Target: the (2Fe-2S)-binding protein from Pseudomonadota, possibly one domain of it: MSDGGVMNTETFLCRAADVPDGGALKIERAGRPPLAVFNVGGRFFVTDDTCTHGEASLSEGEIDADECVVECPWHSGAFDLATGKPCGAPCTIALKIHAFECRDGALYLLG

Starting heavy-chain and light-chain variable domains, each numbered sequentially: VH: EVQLQESGPSLVKPSQTLSLTCSVTGDTNRSSYWSWIRKFPGNKLEYMGYINGGGSTHYHPSLKSRISITRDTSKNQYYLQLNSVTTEDTATYYCARRLLAYWGQGTSVTVSS VL: DIVLTQSPATLSVTPGDSVSLSCRASQSDDGPSHWYQQKSHESPRLLIKYTSQAGSGIPSRFSGSGSGTDFTLSINSVETEDFGMYFCQQPEKGLRTFGGGTKLEIK

In silico complex, binder last:
Amino acid sequence: MSDGGVMNTETFLCRAADVPDGGALKIERAGRPPLAVFNVGGRFFVTDDTCTHGEASLSEGEIDADECVVECPWHSGAFDLATGKPCGAPCTIALKIHAFECRDGALYLLG
Amino acid sequence: EVQLQESGPSLVKPSQTLSLTCSVTGDTNRSSYWSWIRKFPGNKLEYMGYINGGGSTHYHPSLKSRISITRDTSKNQYYLQLNSVTTEDTATYYCARRLLAYWGQGTSVTVSS
Amino acid sequence: DIVLTQSPATLSVTPGDSVSLSCRASQSDDGPSHWYQQKSHESPRLLIKYTSQAGSGIPSRFSGSGSGTDFTLSINSVETEDFGMYFCQQPEKGLRTFGGGTKLEIK
Repeated sequence: MSDGGVMNTETFLCRAADVPDGGALKIERAGRPPLAVFNVGGRFFVTDDTCTHGEASLSEGEIDADECVVECPWHSGAFDLATGKPCGAPCTIALKIHAFECRDGALYLLG
Repeated sequence: EVQLQESGPSLVKPSQTLSLTCSVTGDTNRSSYWSWIRKFPGNKLEYMGYINGGGSTHYHPSLKSRISITRDTSKNQYYLQLNSVTTEDTATYYCARRLLAYWGQGTSVTVSS
Repeated sequence: DIVLTQSPATLSVTPGDSVSLSCRASQSDDGPSHWYQQKSHESPRLLIKYTSQAGSGIPSRFSGSGSGTDFTLSINSVETEDFGMYFCQQPEKGLRTFGGGTKLEIK
């Protein structure tokens, strides 16, 4: 559940339409680690983009829409997109999940 | 339940282009990754490549100069083109969903003069 | 390039036997092993994902284990419907590589 009511251009992530269903979008941030925005059947998830096992970009990973999982492209370890929990070897360290708000066709990072 | 069905010619002459279609039905999610795999006589499997949800492709290096995987998402169809085939391309060809490994029934292709 | 060597190439058993199928990688890439079953005239079916997790609807007699370069598929009390080909598969540089297969057949 997103905390609503706060918005500014510095917290903008992307347009929802820019994240294809079954795909992801990498969000570069000046001076901060990149984020990944995932679209799974119209449900959106925002995570760190950097895999916790290696330094692979998770926005380039394969999404399992049925299990709601992303597979790291380097070593094929897997994370639950809703919780960030590792759910496929060799990944063992949780992925950070970021709260966001979807409003007027756009996603905004919260907190 | 996702179902996949391959279609295309069963016989192709050497030097021609093999063109196959994968038709996907029953897919209520918009899976991001669709693969082509082939099985040679003798039960050897080769992963040929995939196309992701954004339309980007990644191909086996040994095929990179000859292969093209494309899609038409409005028809839920995925296509394989393999150029300049030889008898060594004789195989059963499968399309598959990459992670869940839903595989089509396979289509046998013989490359022969 | 990773080569997956499956052994034995053929395994002849009586229903009720328990068996282990081996997959050895030529080098370790820290990646998991997945296992597929293909019966005659059927499509491959995912049995085990991420080394040790059962695929959807897979009977509990199938289990997977391993790490590094050595991976094993175990079938506890083989049933008549289990005869067919078994393939291991590992990720490789964003793609996938398959072993040469083990044929499980009736003795």

The structures and binding effects described here were all computed from structural models; none was measured.

The first design combined three heavy-chain swaps, N29Y, S32Y and L99H, and was computed to be unfavorable. In the parent sequence, Asn29 packed against the target's Ala65 and Ser32 grazed its Glu62 and Ile63. Leu99 made a backbone hydrogen bond to target Glu62 and packed against Glu62, Asp64 and Glu71. The new side chains had no reliable modelled placement. Replacing greasy Leu99 with polar histidine may have cost packing, but the three effects cannot be separated. The parent sequence stayed unchanged.

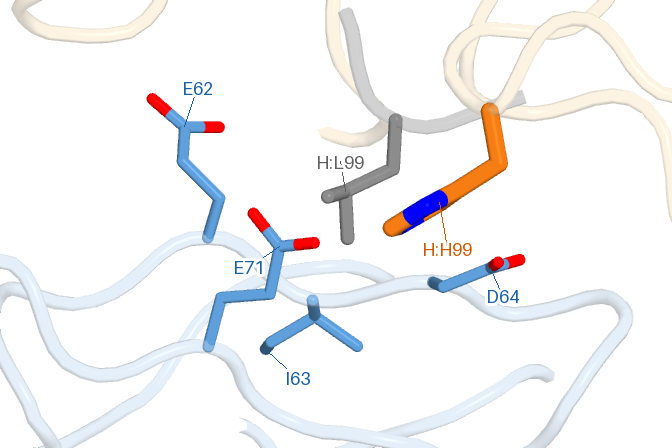
Heavy-chain L99H, with the old side chain in gray, the new one in orange and target residues Glu62, Ile63, Asp64 and Glu71 in blue. Only one of the repeated predictions is pictured each time, with dashes for its possible hydrogen bonds; only those that persist from model to model count as bonds in the text.

The next design carried one light-chain swap, Y50I, and the modelled interaction got much weaker. Tyr50 had hydrogen-bonded to the target's Glu71 and packed against its Ala78 and Gly88. Isoleucine is greasy but has neither a hydroxyl nor an aromatic ring, which probably explains the loss, although its own contacts could not be modelled reliably. Tyr50 was kept.

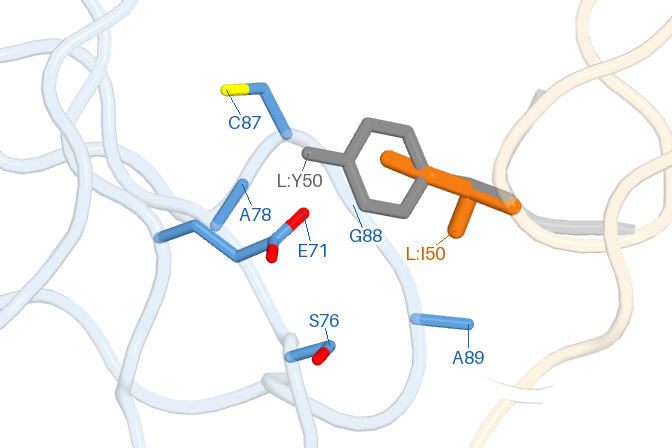
Light-chain Y50I laid onto the earlier design's pose, near target residues Glu71, Ser76, Ala78, Cys87, Gly88 and Ala89.

Light-chain Y50S was then tried alone, and it too was computed to be strongly unfavorable. Serine keeps a hydroxyl but is far smaller than tyrosine and has no ring. The likely inference is that a hydroxyl by itself could not replace tyrosine's combination of polar contact with target Glu71 and packing on Ala78 and Gly88. The serine's placement was uncertain, and the parent sequence again stood.

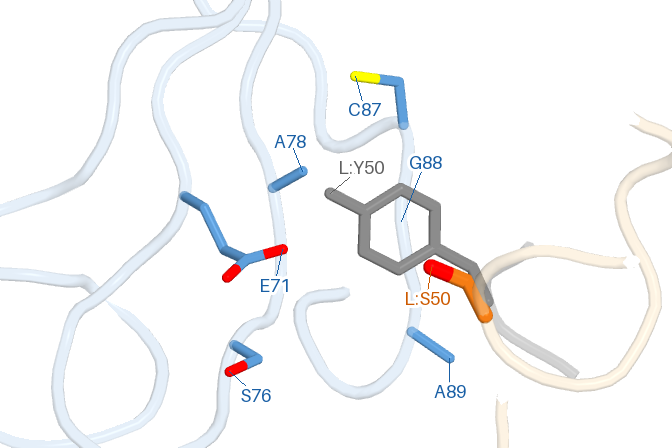
Light-chain Y50S laid onto the earlier design's pose, near target residues Glu71, Ser76, Ala78, Cys87, Gly88 and Ala89.

Heavy-chain L100V was combined with light-chain D29N and Y50V; the predicted result was a large loss. Leu100 had made no steady target contact, and Asp29 had only brushed the target's His75. Tyr50 had the substantial contacts, with Glu71, Ala78 and Gly88. Valine lacks both the ring and the hydroxyl, a plausible cause, but the design did not isolate it and gave no dependable view of the new contacts. None of the swaps was kept.

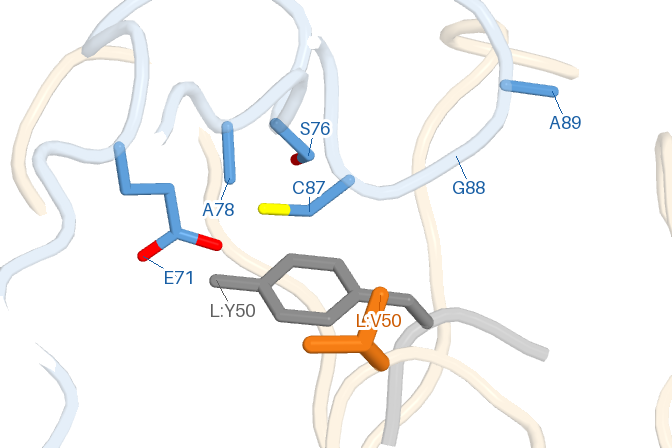
Light-chain Y50V, shown with target residues Glu71, Ser76, Ala78, Cys87, Gly88 and Ala89.

Heavy-chain Y33F and light-chain Y50F removed two tyrosine hydroxyls together, and the modelled interaction became far weaker. Heavy-chain Tyr33 had hydrogen-bonded to the backbone of target Glu60 while packing on Gly61 and Glu62; light-chain Tyr50 had hydrogen-bonded to Glu71. Phenylalanine keeps the ring but cannot make those side-chain hydrogen bonds, so their loss may have mattered. How much each position contributed remains unknown, as do the new poses. Both tyrosines stayed.

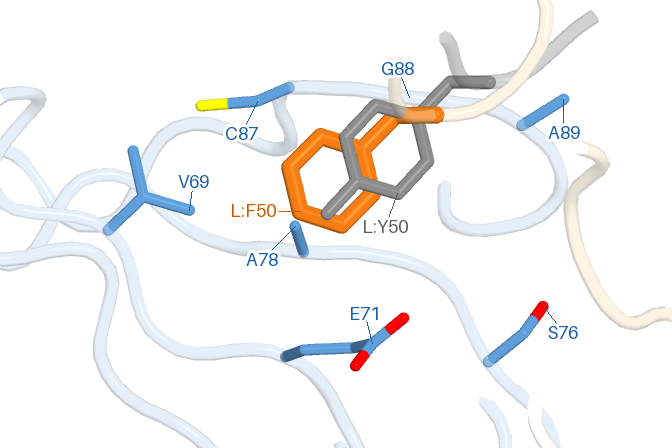
Light-chain Y50F, shown with target residues Val69, Glu71, Ser76, Ala78, Cys87, Gly88 and Ala89.

Heavy-chain Y33W and G53S were joined by light-chain K93R, and this design was computed to be favorable. Trp33 gave up the hydrogen bond to the backbone of target Glu60 but still packed on Gly61 and Glu62. Ser53 hydrogen-bonded to the backbone of target Gly22 and packed there, where Gly53 had made no steady contact. Arg93 lightly touched Pro73 and Trp74, which Lys93 had not steadily reached. Serine's added polar group may have helped, though credit cannot be divided. All three swaps entered the parent sequence.

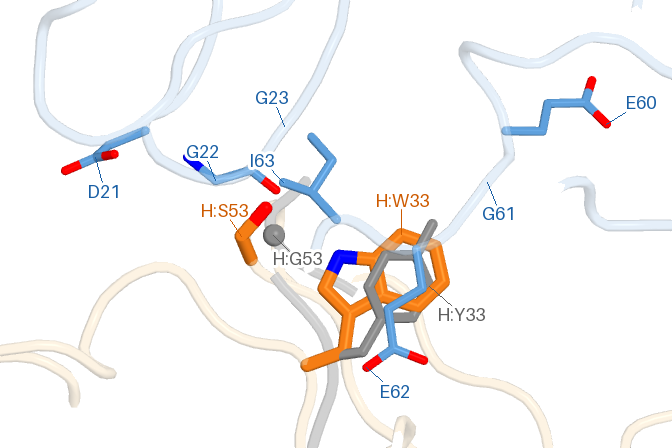
Heavy-chain Y33W and G53S, shown with target residues Asp21, Gly22, Gly23, Glu60, Gly61, Glu62 and Ile63.

Two heavy-chain swaps, S31R and W33F, were computed to be unfavorable together. Ser31 had packed on target Gly22; Arg31 instead hydrogen-bonded to the backbone of Ser59 and packed on Ile63. Phe33 gained a backbone hydrogen bond to Glu62 but no longer packed on Gly61. Elsewhere, Asn29 hydrogen-bonded to the backbone of Ile63 and Arg98 formed a salt bridge with Glu71, while Arg30 lost one with Asp21. With several contacts gained, the contact changes do not clearly explain the decline. Ser31 and Trp33 were retained.

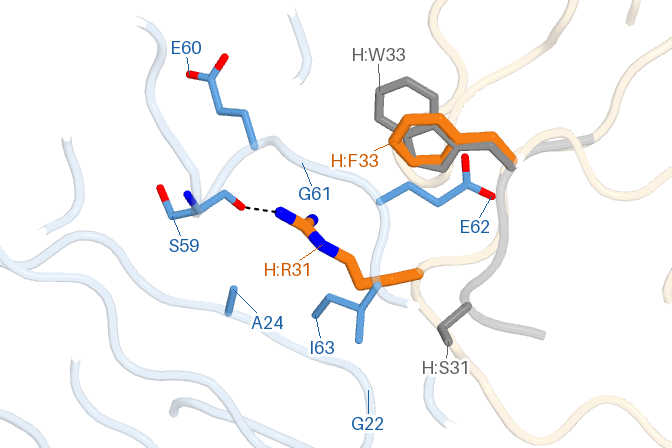
Heavy-chain S31R and W33F, with the old binder laid onto the new pose, near target residues Gly22, Ala24, Ser59, Glu60, Gly61, Glu62 and Ile63.

Heavy-chain S31K with light-chain D30Q and R96K produced a much weaker modelled interaction. Before the swaps, Ser31 packed on target Gly22, Asp30 packed on His53 and His75, and Arg96 only grazed Glu62. Glutamine removed the negative charge beside the two histidines, one possible contributor. The replacements had no trustworthy placement, and the design could not assign blame among them. The parent sequence was left alone.

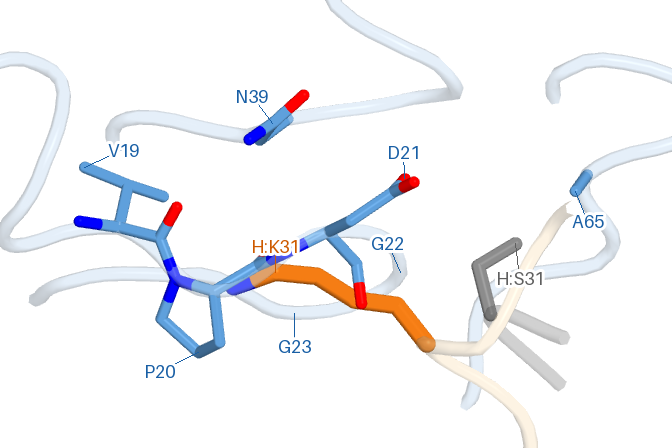
Heavy-chain S31K laid onto the earlier design's pose, near target residues Val19, Pro20, Asp21, Gly22, Gly23, Asn39 and Ala65.

Light-chain D30Y, tested by itself, was computed to be strongly unfavorable. Asp30 had packed against target His53 and His75. Tyrosine is larger and lacks the acid's negative charge; losing that charge beside the histidines is a reasonable inference for the drop, though no dependable new contacts were available to confirm it. Asp30 remained.

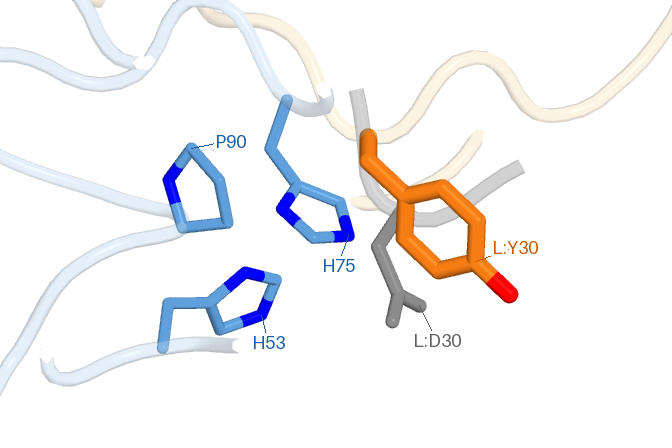
Light-chain D30Y, shown with target residues His53, His75 and Pro90.

Heavy-chain R98N and A101R were introduced together, and the modelled interaction got stronger. Arg98 had formed a salt bridge with target Glu62. Asn98 made a backbone hydrogen bond to Glu62, hydrogen-bonded to Asp64 and packed on it. Arg101 formed salt bridges with Asp64 and Asp66, where Ala101 had made no steady contact. Elsewhere, heavy-chain Ser32 gained a hydrogen bond to the backbone of Ile63, light-chain Asp30 gained one to His53, and light-chain Tyr50 packed on Ser76; heavy-chain Arg30 lost its salt bridge with Asp21. Positive charge at position 101 plausibly suited the acidic patch, but the pair was not separated. Both swaps were carried forward.

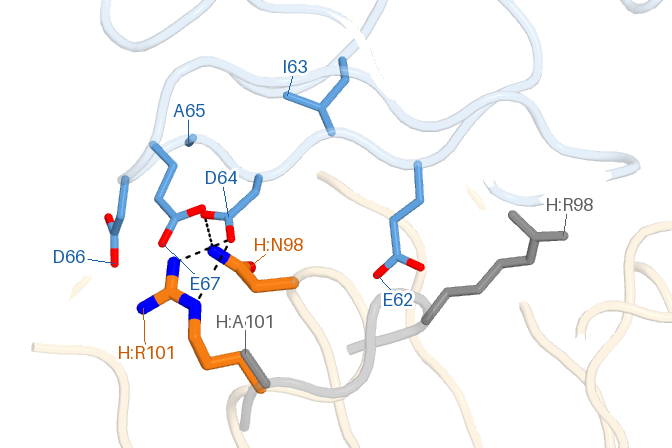
Heavy-chain R98N and A101R, with the old binder laid onto the new pose, near target residues Glu62, Ile63, Asp64, Ala65, Asp66 and Glu67.

Heavy-chain S32H alone was computed to be favorable. Ser32 lost its hydrogen bond to the backbone of target Ile63, and His32 only grazed Ala65 and Asp66. Nearby, Ser31 gained hydrogen bonds to Asp21 and to the backbone of Gly41, and Trp33 gained one to the backbone of Gly22. Trp33 stopped packing on Gly61, however, and Asn98 lost its hydrogen bonds to Glu62 and Asp64. The histidine's own contacts do not explain the gain; the rearrangement around it may. His32 joined the parent sequence.

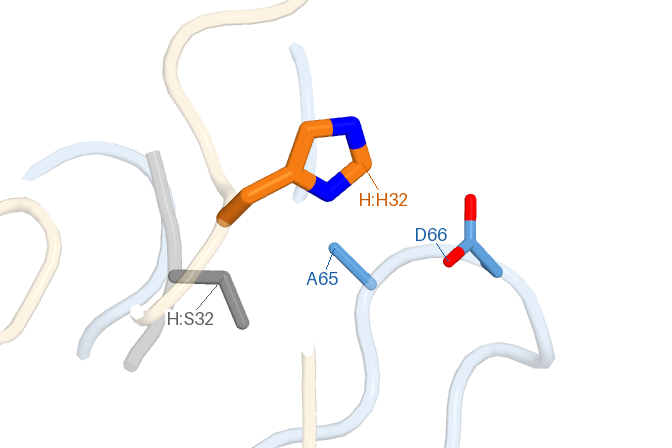
Heavy-chain S32H, with the old binder laid onto the new pose, near target residues Ala65 and Asp66.

Light-chain R93I was computed to be unfavorable. Arg93 had packed on target Trp74, whereas Ile93 packed on neighboring Pro73. Isoleucine still found a greasy surface but lost arginine's positive charge and its contact with the tryptophan, a likely reason for the weaker prediction. Arg93 was kept.

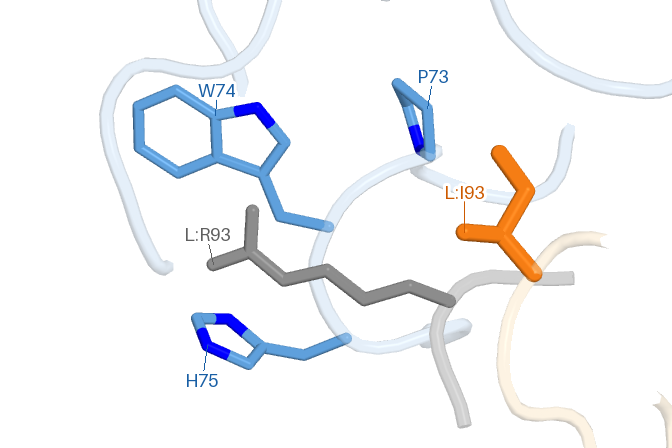
Light-chain R93I, shown with target residues Pro73, Trp74 and His75.

Heavy-chain R30T and light-chain E92Y left the modelled interaction essentially unchanged. Arg30 had grazed target Asp21; Thr30 hydrogen-bonded to it. Neither Glu92 nor Tyr92 made steady contact, and light-chain Pro32 lost its packing on Ala89. The small gain and loss may have offset each other. Neither swap was adopted.

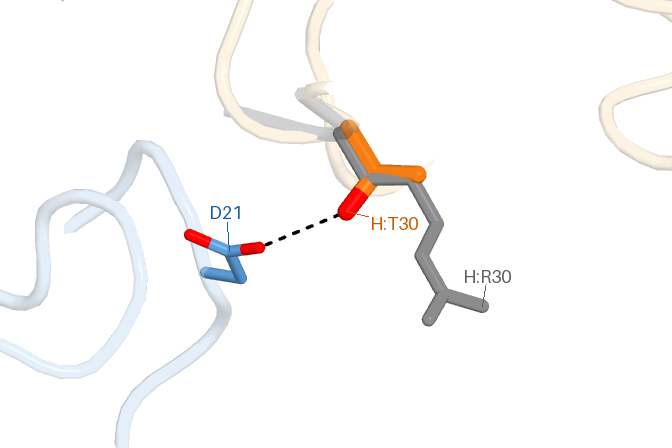
Heavy-chain R30T, shown with target residue Asp21.

Three heavy-chain swaps, S31D, W33F and Y50N, were computed to be strongly unfavorable together. Ser31's hydrogen bonds to target Asp21 and the backbone of Gly41 gave way to a light touch on Gly22. Phe33 kept packing on Glu62 but lost the hydrogen bond to the backbone of Gly22, and Asn50 lost Tyr50's packing on Glu62. Ser53 also lost a hydrogen bond to the backbone of Asp21, and light-chain Asp30 lost packing on His75, while light-chain Arg96 gained a salt bridge with Glu71. Placing another acid near Asp21 may have been costly, but the swaps were not isolated. The parent sequence was unchanged.

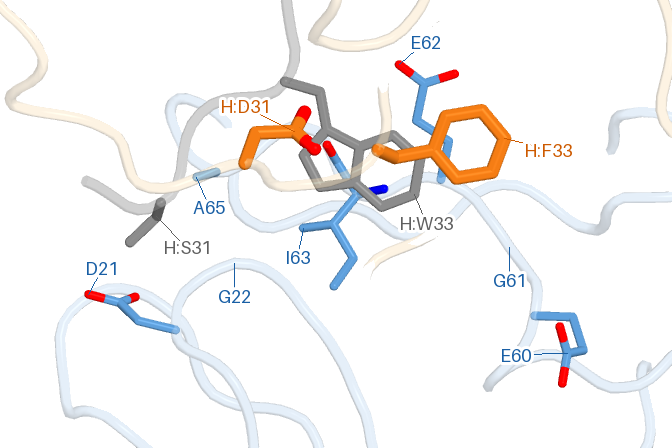
Heavy-chain S31D and W33F, shown with target residues Asp21, Gly22, Glu60, Gly61, Glu62, Ile63 and Ala65.

Heavy-chain S31T was computed to be neutral. Thr31 kept the hydrogen bond to target Asp21 and lost the one to the backbone of Gly41, but packed on Asp21, Val40 and Ala65. Its extra methyl group may have offset the lost polar contact. Ser31 stayed in place.

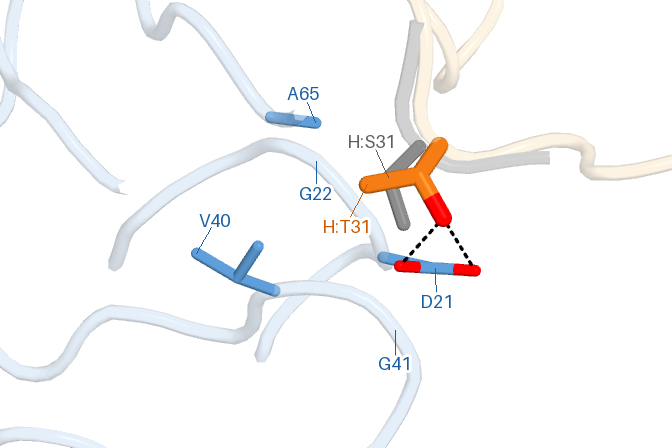
Heavy-chain S31T, shown with target residues Asp21, Gly22, Val40, Gly41 and Ala65.

The best design overall was therefore the S32H design, which also carried heavy-chain Y33W, G53S, R98N and A101R and light-chain K93R. Its predicted binding was far stronger than the starting design's: VH: EVQLQESGPSLVKPSQTLSLTCSVTGDTNRSHWWSWIRKFPGNKLEYMGYINSGGSTHYHPSLKSRISITRDTSKNQYYLQLNSVTTEDTATYYCARNLLRYWGQGTSVTVSS VL: DIVLTQSPATLSVTPGDSVSLSCRASQSDDGPSHWYQQKSHESPRLLIKYTSQAGSGIPSRFSGSGSGTDFTLSINSVETEDFGMYFCQQPERGLRTFGGGTKLEIK

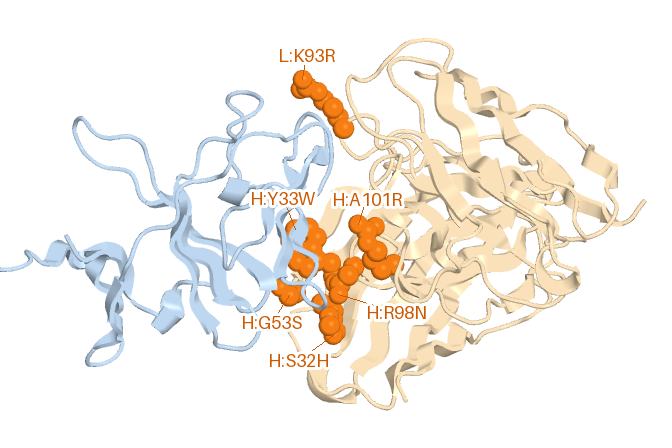
The whole final complex, with the target in pale blue, the binder in pale orange and the side chains that differ from the start as orange spheres.

The predictions favor a binder that matches the target's acidic surface with positive charge while keeping a few precise polar and aromatic contacts. In the best design, heavy-chain Arg97 and Arg101 paired with target Asp66 and Asp64, and light-chain Lys49 and Arg96 with Glu67 and Glu62. Light-chain Tyr50 deserves the most protection: isoleucine and serine each failed there alone, and valine and phenylalanine fared badly in combinations. Light-chain Asp30 should stay acidic beside the histidines, and Arg93 was preferred to isoleucine near Trp74.

On the heavy chain, the predictions favor a small hydroxyl side chain at position 31, where serine and threonine were equivalent; arginine, lysine and aspartate appeared only in losing combinations. Histidine beat serine at position 32. Trp33, Ser53, Asn98 and Arg101 belonged to favorable groups, so their separate values remain uncertain, as does the cost of replacing Leu99 or heavy-chain Tyr50. Extra acid near Asp21, and loss of the light-chain Tyr50 contacts, are best avoided.